# Mutating a nanobody against a methylated-DNA-protein-cysteine methyltransferase related protein

Target, from Gammaproteobacteria: MMASQEFTEKTWAVVASVPPGRVMAYGQVAKMAGFAGYARQVGAVLKAMPEETTLPWHRIVNASGGLSFPVGSEAYTRQRERLEREGVIFSANKIPKSLFWQPLF

Starting nanobody, numbered sequentially: QVQLVESGGGLVQPGGRLRLSCAASGFKISDYHVQWYRQSPGTERELVAAIYPSDDKTDYGDSVKGRFTISRDNAKTTVYLEMNSLKPEDTATYYCSAVRKASAYWGRGTQVTVSS

This is the structural model for those sequences.
Amino acid sequence: MMASQEFTEKTWAVVASVPPGRVMAYGQVAKMAGFAGYARQVGAVLKAMPEETTLPWHRIVNASGGLSFPVGSEAYTRQRERLEREGVIFSANKIPKSLFWQPLF
Amino acid sequence: QVQLVESGGGLVQPGGRLRLSCAASGFKISDYHVQWYRQSPGTERELVAAIYPSDDKTDYGDSVKGRFTISRDNAKTTVYLEMNSLKPEDTATYYCSAVRKASAYWGRGTQVTVSS
């Protein structure tokens, strides 16, 4: 189930397009990369990126608006802090739909 | 340092043609996945065209398919977007991006206005 090189490269390009203060769901990233239904594989691509990446992986979240890490974990806190510095507002540990980004239209 | 610069935008009548350029300095654009995006005021950014680094495979948004062509020069220092049969709905700021591995670069954009 490993993603093709094409999928990986398109995933990087879609993630790079998400502006600060906005987020995108994993499933929407997959759809924009041309591979609807590949949300889990998007997650794998993001997890495999080096720590020093310049890509804004922190802007990719669950469709519910939640982060993929347990609330209270170090990873959750790091991602939330990066998003909050960019102006993202959380309500009950979830990001409101108004802050979700759609690069089409 | 490292830059992408779009050029070739302008005012054109419906049915006209334009050729946009995305020129890289400080890196070899031929090694990168290059995409053209466009955005009109009050709308979200739209993917227009893409060209892949290895085999120059291309991809297009449905609204531009058959009218626009993305290409790379022989030296692979510049990526072009040739736009034919332009329509008022093609009016937008056009941006290029270059992505390789976990690194991405964006241009500042060039304006295209299609109006009679």

All structures and mutation effects described here came from computational prediction rather than measurement.

## Q35H+Y52W+R100L

With Q35H+Y52W+R100L in place, the binder was predicted to underperform the starting design, which remained the template, the best design so far. The mutations fell in CDR1, CDR2 and CDR3, respectively. Neither sequence could be placed reliably on the target, so no contacts could explain the difference.

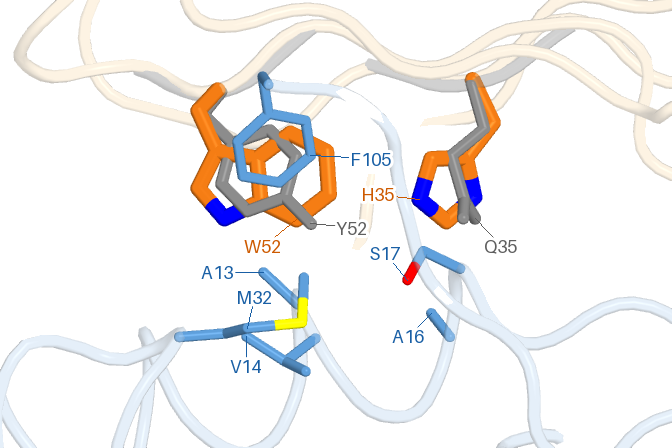
Y52W and Q35H near target A13, A16 and S17, with the old binder laid onto the new pose (old side chains gray, new ones orange, target residues blue). Dashes in these pictures mark polar contacts in a single prediction; the text goes by what most predictions agree on, which may be fewer bonds.

## S103T+A104R

As long as S103T+A104R was included, the binder was expected to trail the template. These mutations added a branched side chain and a positive charge to CDR3, but the binding position remained uncertain and the cause of the decline unknown.

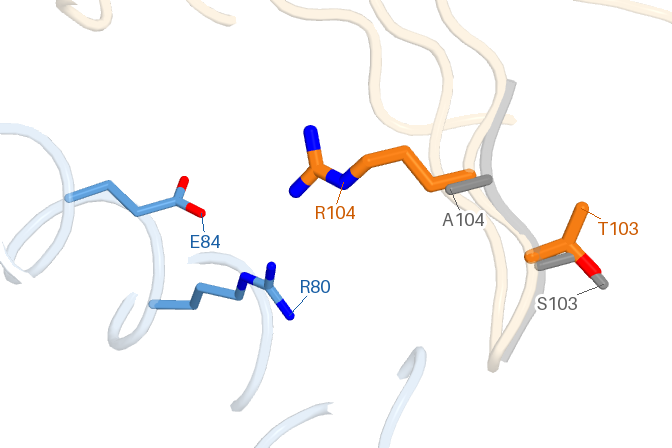
A104R and S103T near target R80 and E84, with the old binder laid onto the new pose.

## H33V+K101P

For the binder carrying H33V+K101P, the predicted association was strongly favored over that of the template, and a well-defined complex emerged. V33 in CDR1 rested against target E9, on a helix. P101 in CDR3 lay against target W12 and formed a backbone hydrogen bond to target T53, in a loop.

Proline stiffens a loop and offers a nonpolar ring that suits tryptophan, although neither mutation could be credited alone. This variant became the template.

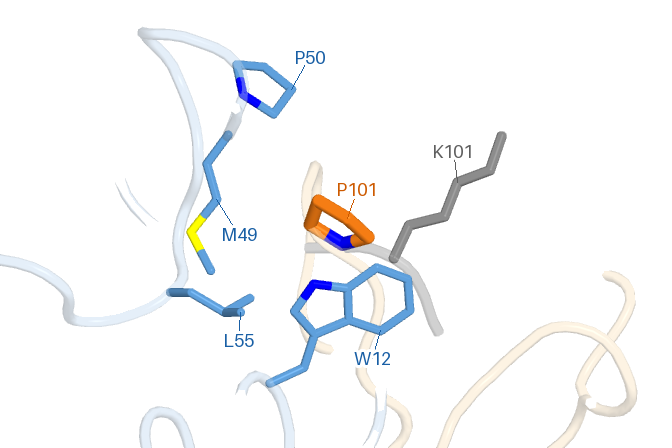
K101P with target W12, M49, P50 and L55.

## Y52R+P53R+S54Q

With Y52R+P53R+S54Q, the modelled binder held the target far less firmly. In CDR2, Y52 had lain against target E9 and K10, whereas R52 formed a salt bridge with target E6 but brought its positive charge near K10. R53 added a salt bridge to target E9 and contact with W12. Q54 gave up the serine's hydrogen bonds to target E9 for one to Q5.

The new salt bridges may have been outweighed by repulsion and the loss of the tyrosine and serine contacts.

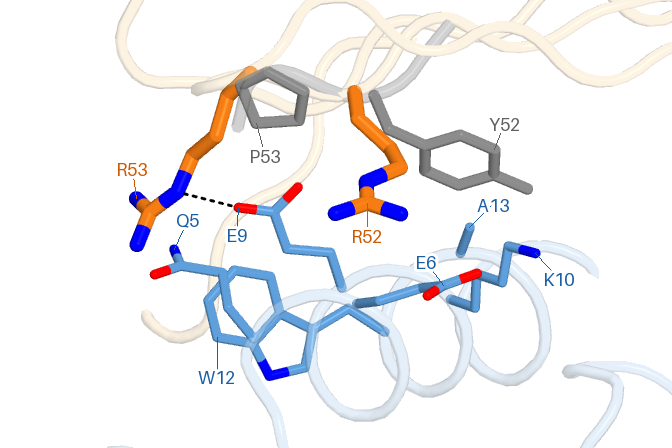
Y52R and P53R with target E6, E9, K10 and W12.

## P53R

The P53R mutation alone left predicted affinity about unchanged and was not kept. Proline had simply rested against target E9, while arginine added a salt bridge and a backbone hydrogen bond to it and reached target W12. Binder D55 also no longer sat near the like-charged E9.

Extra contacts thus brought no clear gain, perhaps because exposed charges interact nearly as well with water. The result also pointed to Y52R or S54Q as the source of the preceding loss.

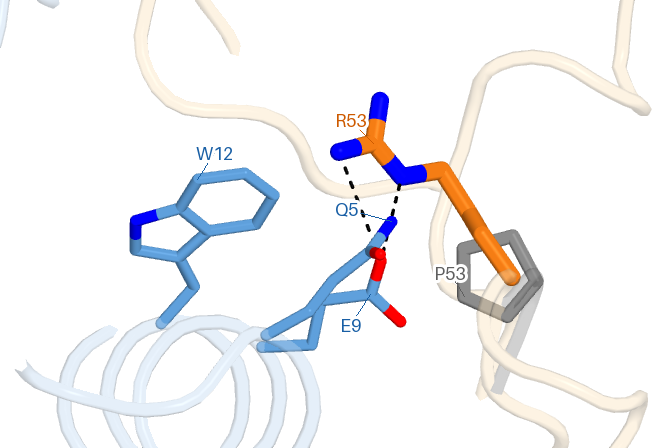
P53R with target Q5, E9 and W12.

## R100D

Against the template, R100D was predicted to make a better binder, and it was carried forward. Both arginine and aspartate only grazed target W12 and L55, so direct contacts did not explain the gain. The close approach of binder D55 to target E9 disappeared, but that had also happened with P53R, without benefit. A short polar residue may simply have suited the shape of CDR3.

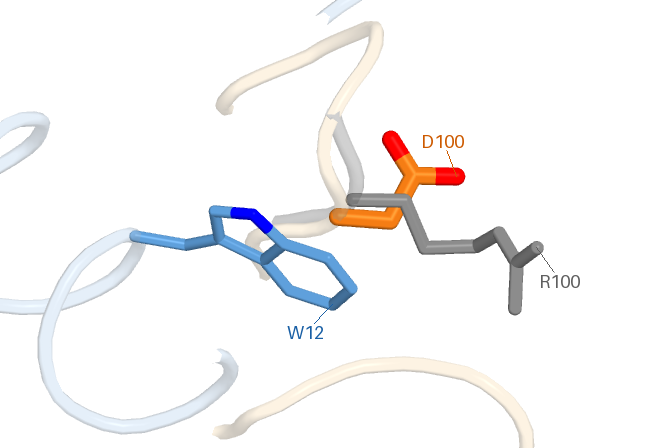
R100D beside target W12.

## Y52N+D100V+A102N

With Y52N+D100V+A102N in place, the binder appeared in the prediction to fall far behind the template and lost its defined position on the target. The mutations removed the ring lying against target E9 and K10, replaced the new aspartate and enlarged A102, whose backbone had hydrogen-bonded to target T53 and T54. Any of these could have been responsible.

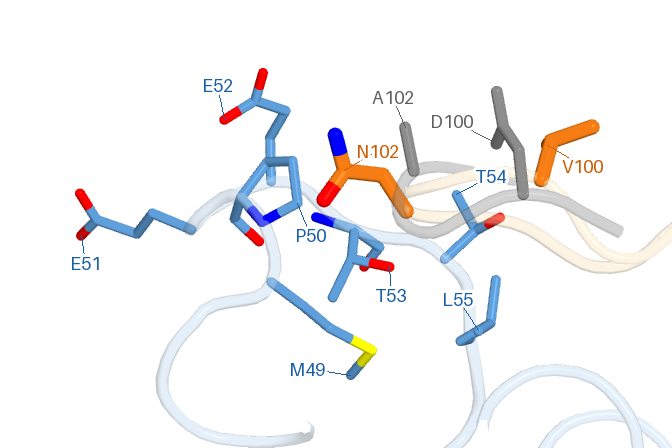
A102N and D100V near target M49 through L55, with the variant laid onto the earlier design's pose.

## V99F

As long as V99F was included, the binder was expected to track the template closely. This CDR3 valine touched target W12, A16 and L55, and phenylalanine extended the contact to A13. The binder gained framework contacts through E44 and R45, but lost the V33 contact with target E9 and the backbone pairing of A102 with target T54. The nonpolar patch seemed to accept a larger residue, with gains and losses cancelling. Valine stayed.

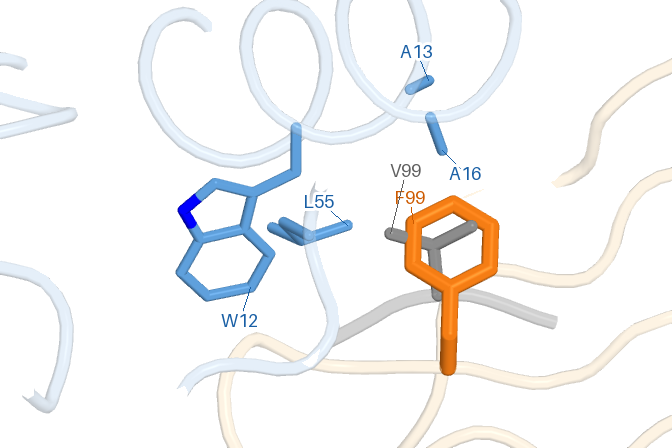
V99F with target W12, A13, A16 and L55.

## A102G

For the binder carrying A102G, the computed association was on par with that of the template. Glycine preserved the hydrogen bonds to target T53 and T54, and binder R45 gained one to the backbone of target S17. Position 102 bonded through its main chain, which probably made the methyl group dispensable. The template kept alanine.

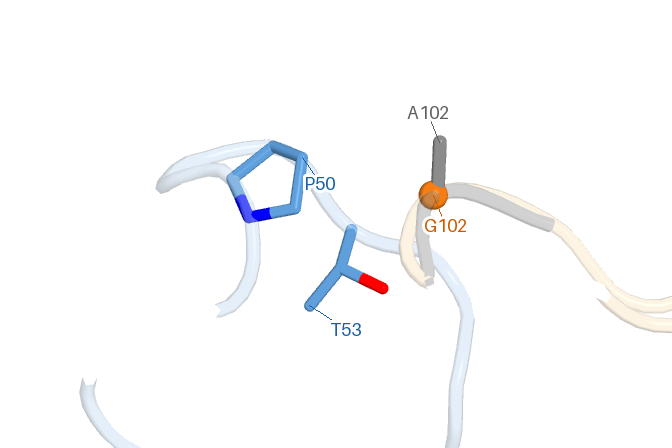
A102G with target P50 and T53.

## D100L

With D100L, the binder was predicted to hold the target much less firmly. Aspartate had brushed target W12 and L55, and leucine brushed only L55. New contacts from binder R45 to target S17 and binder K57 to target E6 did not compensate.

The contacts hardly accounted for so large a loss. A short polar side chain may have supported the loop's conformation in a way leucine could not, despite the hydrophobic neighbors.

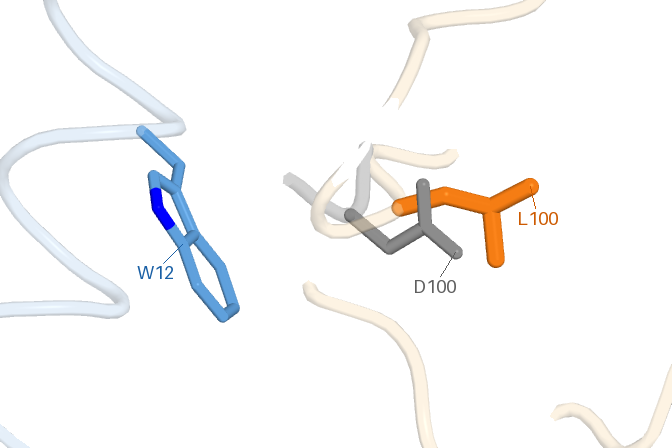
D100L beside target W12.

## V33Y+D100F+A104W

The V33Y+D100F+A104W mutations severely compromised predicted affinity, leaving no reliable binding arrangement. Aromatic rings replaced the valine against target E9, the aspartate near W12 and the alanine skimming A16, T54 and L55. Crowding was plausible, but after D100L, losing the aspartate might have been enough.

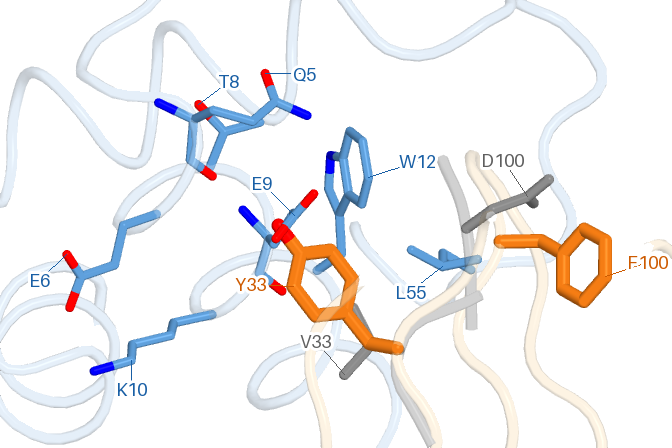
V33Y and D100F near target E9, W12 and L55, with the variant laid onto the earlier design's pose.

## P53V+S54P

Against the template, P53V+S54P was predicted to leave a poorer binder. P53 had rested on target E9, and S54 had hydrogen-bonded to it. Both replacements made only glancing contact with target Q5 and E9. Proline has neither a hydroxyl nor a backbone NH to donate, so lost hydrogen bonding was a likely contributor.

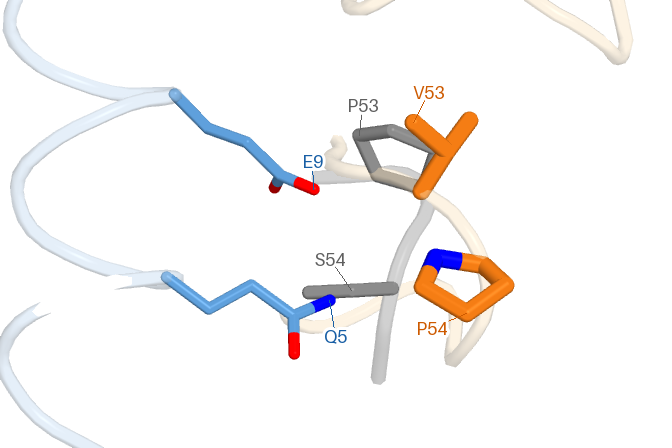
S54P and P53V with target Q5 and E9.

## P53R+A104L

With P53R+A104L in place, the binder was predicted to outbind the template, and both mutations were adopted. R53 again formed a salt bridge with target E9 and reached W12. In CDR3, where alanine had only skimmed the surface, L104 settled against target A16 and L55 and made a backbone hydrogen bond to T54.

Since P53R had been neutral on an earlier template, leucine filling this nonpolar site was the likelier source of the gain, though it was not tested alone.

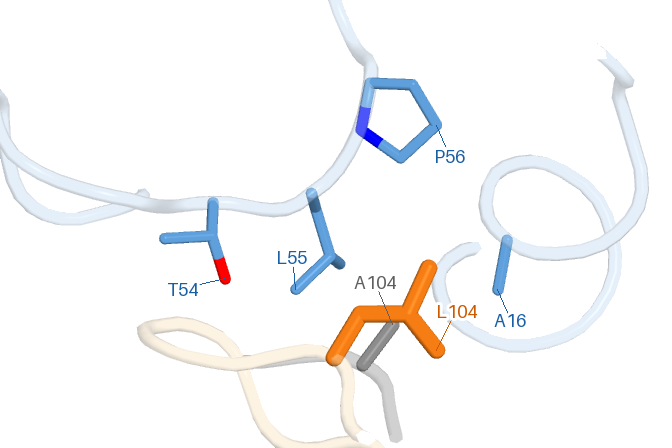
A104L with target A16, T54, L55 and P56.

## Y52P+D100G

As long as Y52P+D100G was included, the binder was expected to lag far behind the template. P52 scarcely reached target E9 and lost the tyrosine's contact with K10. G100 remained marginal to target W12 and L55, while binder A102 traded a hydrogen bond to target T53 for one to T54. Both the missing ring and a more flexible CDR3 could have contributed.

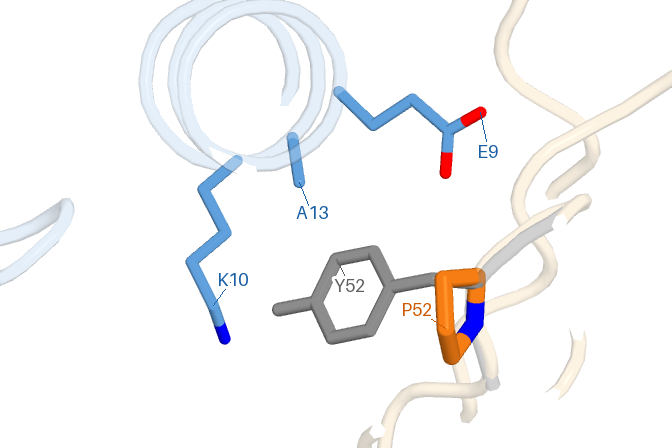
Y52P with target E9, K10 and A13.

## Y52W+D100Y+P101L

For the binder carrying Y52W+D100Y+P101L, the modelled association was strongly disfavored relative to the template. W52 kept the contacts with target E9 and K10 and added A13. However, Y100 only brushed target W12, and L101 lost the proline's close fit against W12 and its hydrogen bond to target T53.

Binder A102 gained contact with target W12 and M49 but lost its backbone pairing with T54, and binder R53 left W12. This suggested a displaced CDR3, though no single mutation could be blamed.

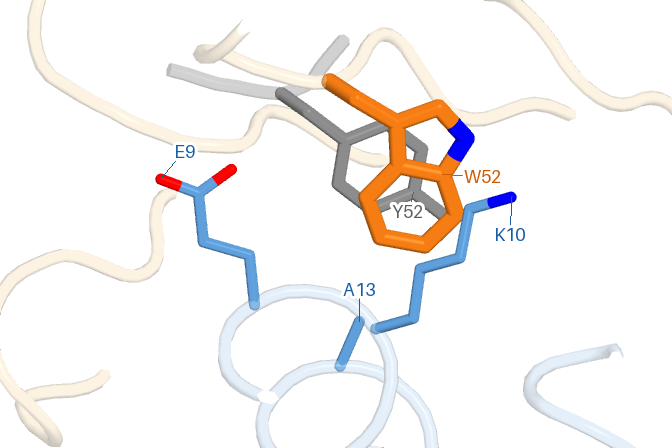
Y52W with target E9, K10 and A13.

## I29F+V34M+S103N

With I29F+V34M+S103N, the binder held the target more firmly in the prediction and became the template. Positions 29 and 34 in CDR1 made no consistent target contact before or after, and N103, like serine, only grazed target T53, T54 and L55.

The framework contacts shifted instead: binder E44 replaced R45 against target P19, binder L47 reached target S17, and binder E46 left target L104. The benefit may have been indirect, through the nanobody's internal packing.

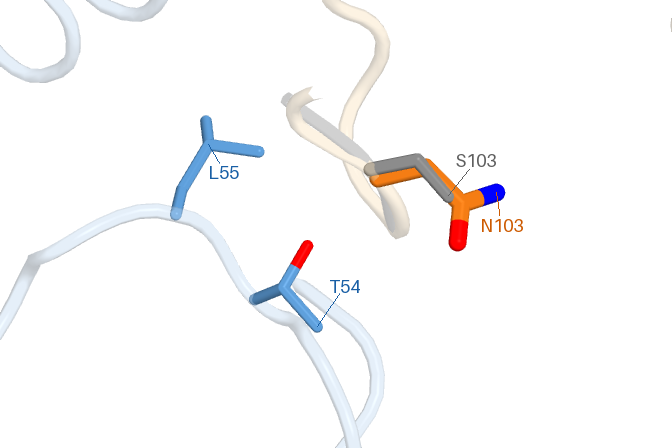
S103N with target T54 and L55.

## D100N

The D100N mutation spared predicted affinity without improving it, so aspartate remained. Asparagine made the same faint contacts with target W12 and L55. Because it is similar in shape but neutral, the result suggested that small size and polarity mattered here more than negative charge.

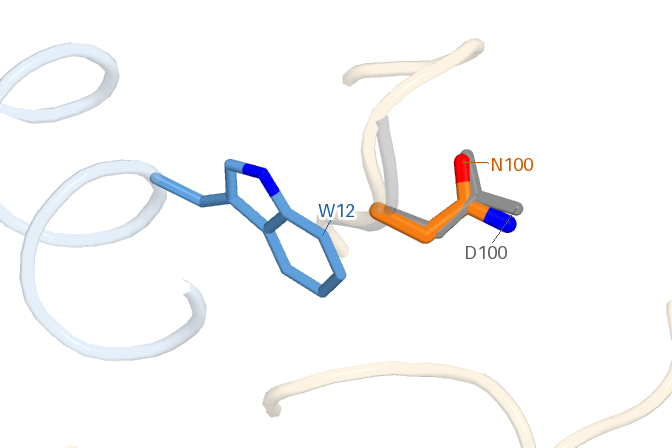
D100N beside target W12.

## P101L

Against the template, P101L was predicted to leave binding essentially unchanged, and it was not adopted. Leucine kept the contact with target W12 and the backbone hydrogen bond to T53, while touching P50 instead of M49. Binder D100 gained contact with target W12, and binder L47 lost target S17.

Proline's rigidity therefore seemed unnecessary on this template, casting more suspicion on the other mutations in Y52W+D100Y+P101L, especially D100Y.

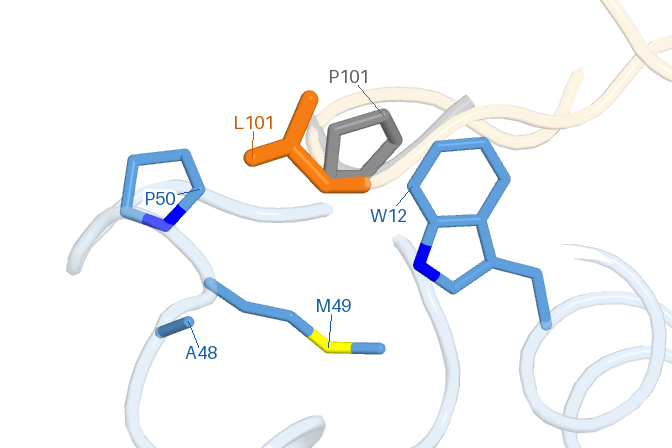
P101L with target W12, A48, M49 and P50.

## V33L+L104S

With V33L+L104S in place, the binder was predicted to underperform the template. L33 reached beyond target E9 to W12 and A13, while S104 kept the backbone hydrogen bond to target T54 but lost the contact with A16. Binder V99 gained contact with target W12 and A16, and binder R53 lost its backbone hydrogen bond to target E9.

The decline fitted a preference for leucine at position 104, although crowding by L33 could not be excluded.

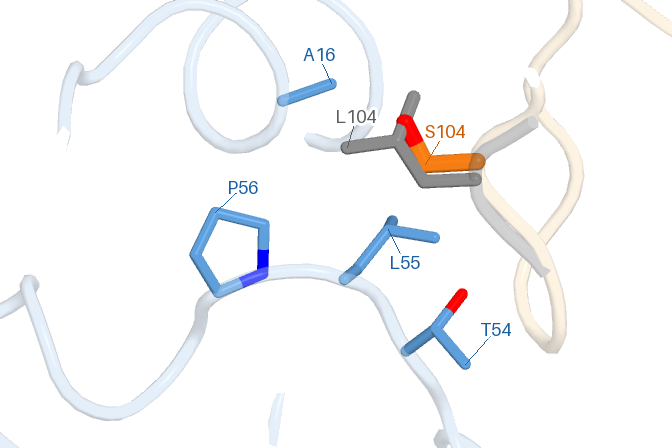
L104S with target A16, T54, L55 and P56.

## The final design and what the target favors

The best design combined I29F+H33V+V34M+P53R+R100D+K101P+S103N+A104L. It had a confidently modelled interface and was predicted to bind far better than the starting nanobody.

Final sequence: QVQLVESGGGLVQPGGRLRLSCAASGFKFSDYVMQWYRQSPGTERELVAAIYRSDDKTDYGDSVKGRFTISRDNAKTTVYLEMNSLKPEDTATYYCSAVDPANLYWGRGTQVTVSS

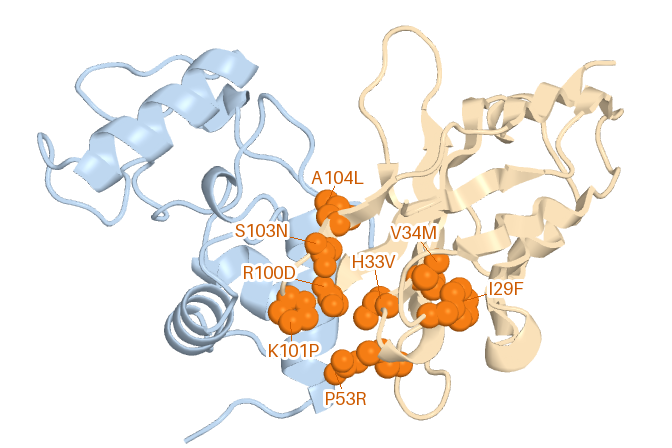
The whole final complex, with the target pale blue, the binder pale orange and side chains that differ from the start as orange spheres.

Along the target helix, the predictions favored binder V33 against E9, Y52 across E9, K10 and A13, and a hydrogen-bonding serine at binder position 54. Binder R53, K57 and D59 formed salt bridges with target E9, E6 and K10, respectively, although adding the first brought no gain alone. Binder Q35 and Y37 hydrogen-bonded to the backbone of target A13 and S17, while framework E44, L47 and D62 extended the interface to the target's loops.

In CDR3, the predictions favored nonpolar side chains facing target W12, A16, M49 and L55: valine or phenylalanine at 99, proline or leucine at 101, and leucine at 104. Alanine or glycine at 102 preserved the backbone hydrogen bonds to target T53 and T54. Position 100 did best with short, polar aspartate or asparagine, despite little direct contact.

The predictions argued most clearly against a hydrophobic residue at binder position 100. Replacing Y52 or S54, or putting serine at 104, also accompanied losses, though only in combination with other mutations. Overall, they favored preserving the CDR3 backbone bonds and nearby nonpolar contacts over simply adding bulk or charge.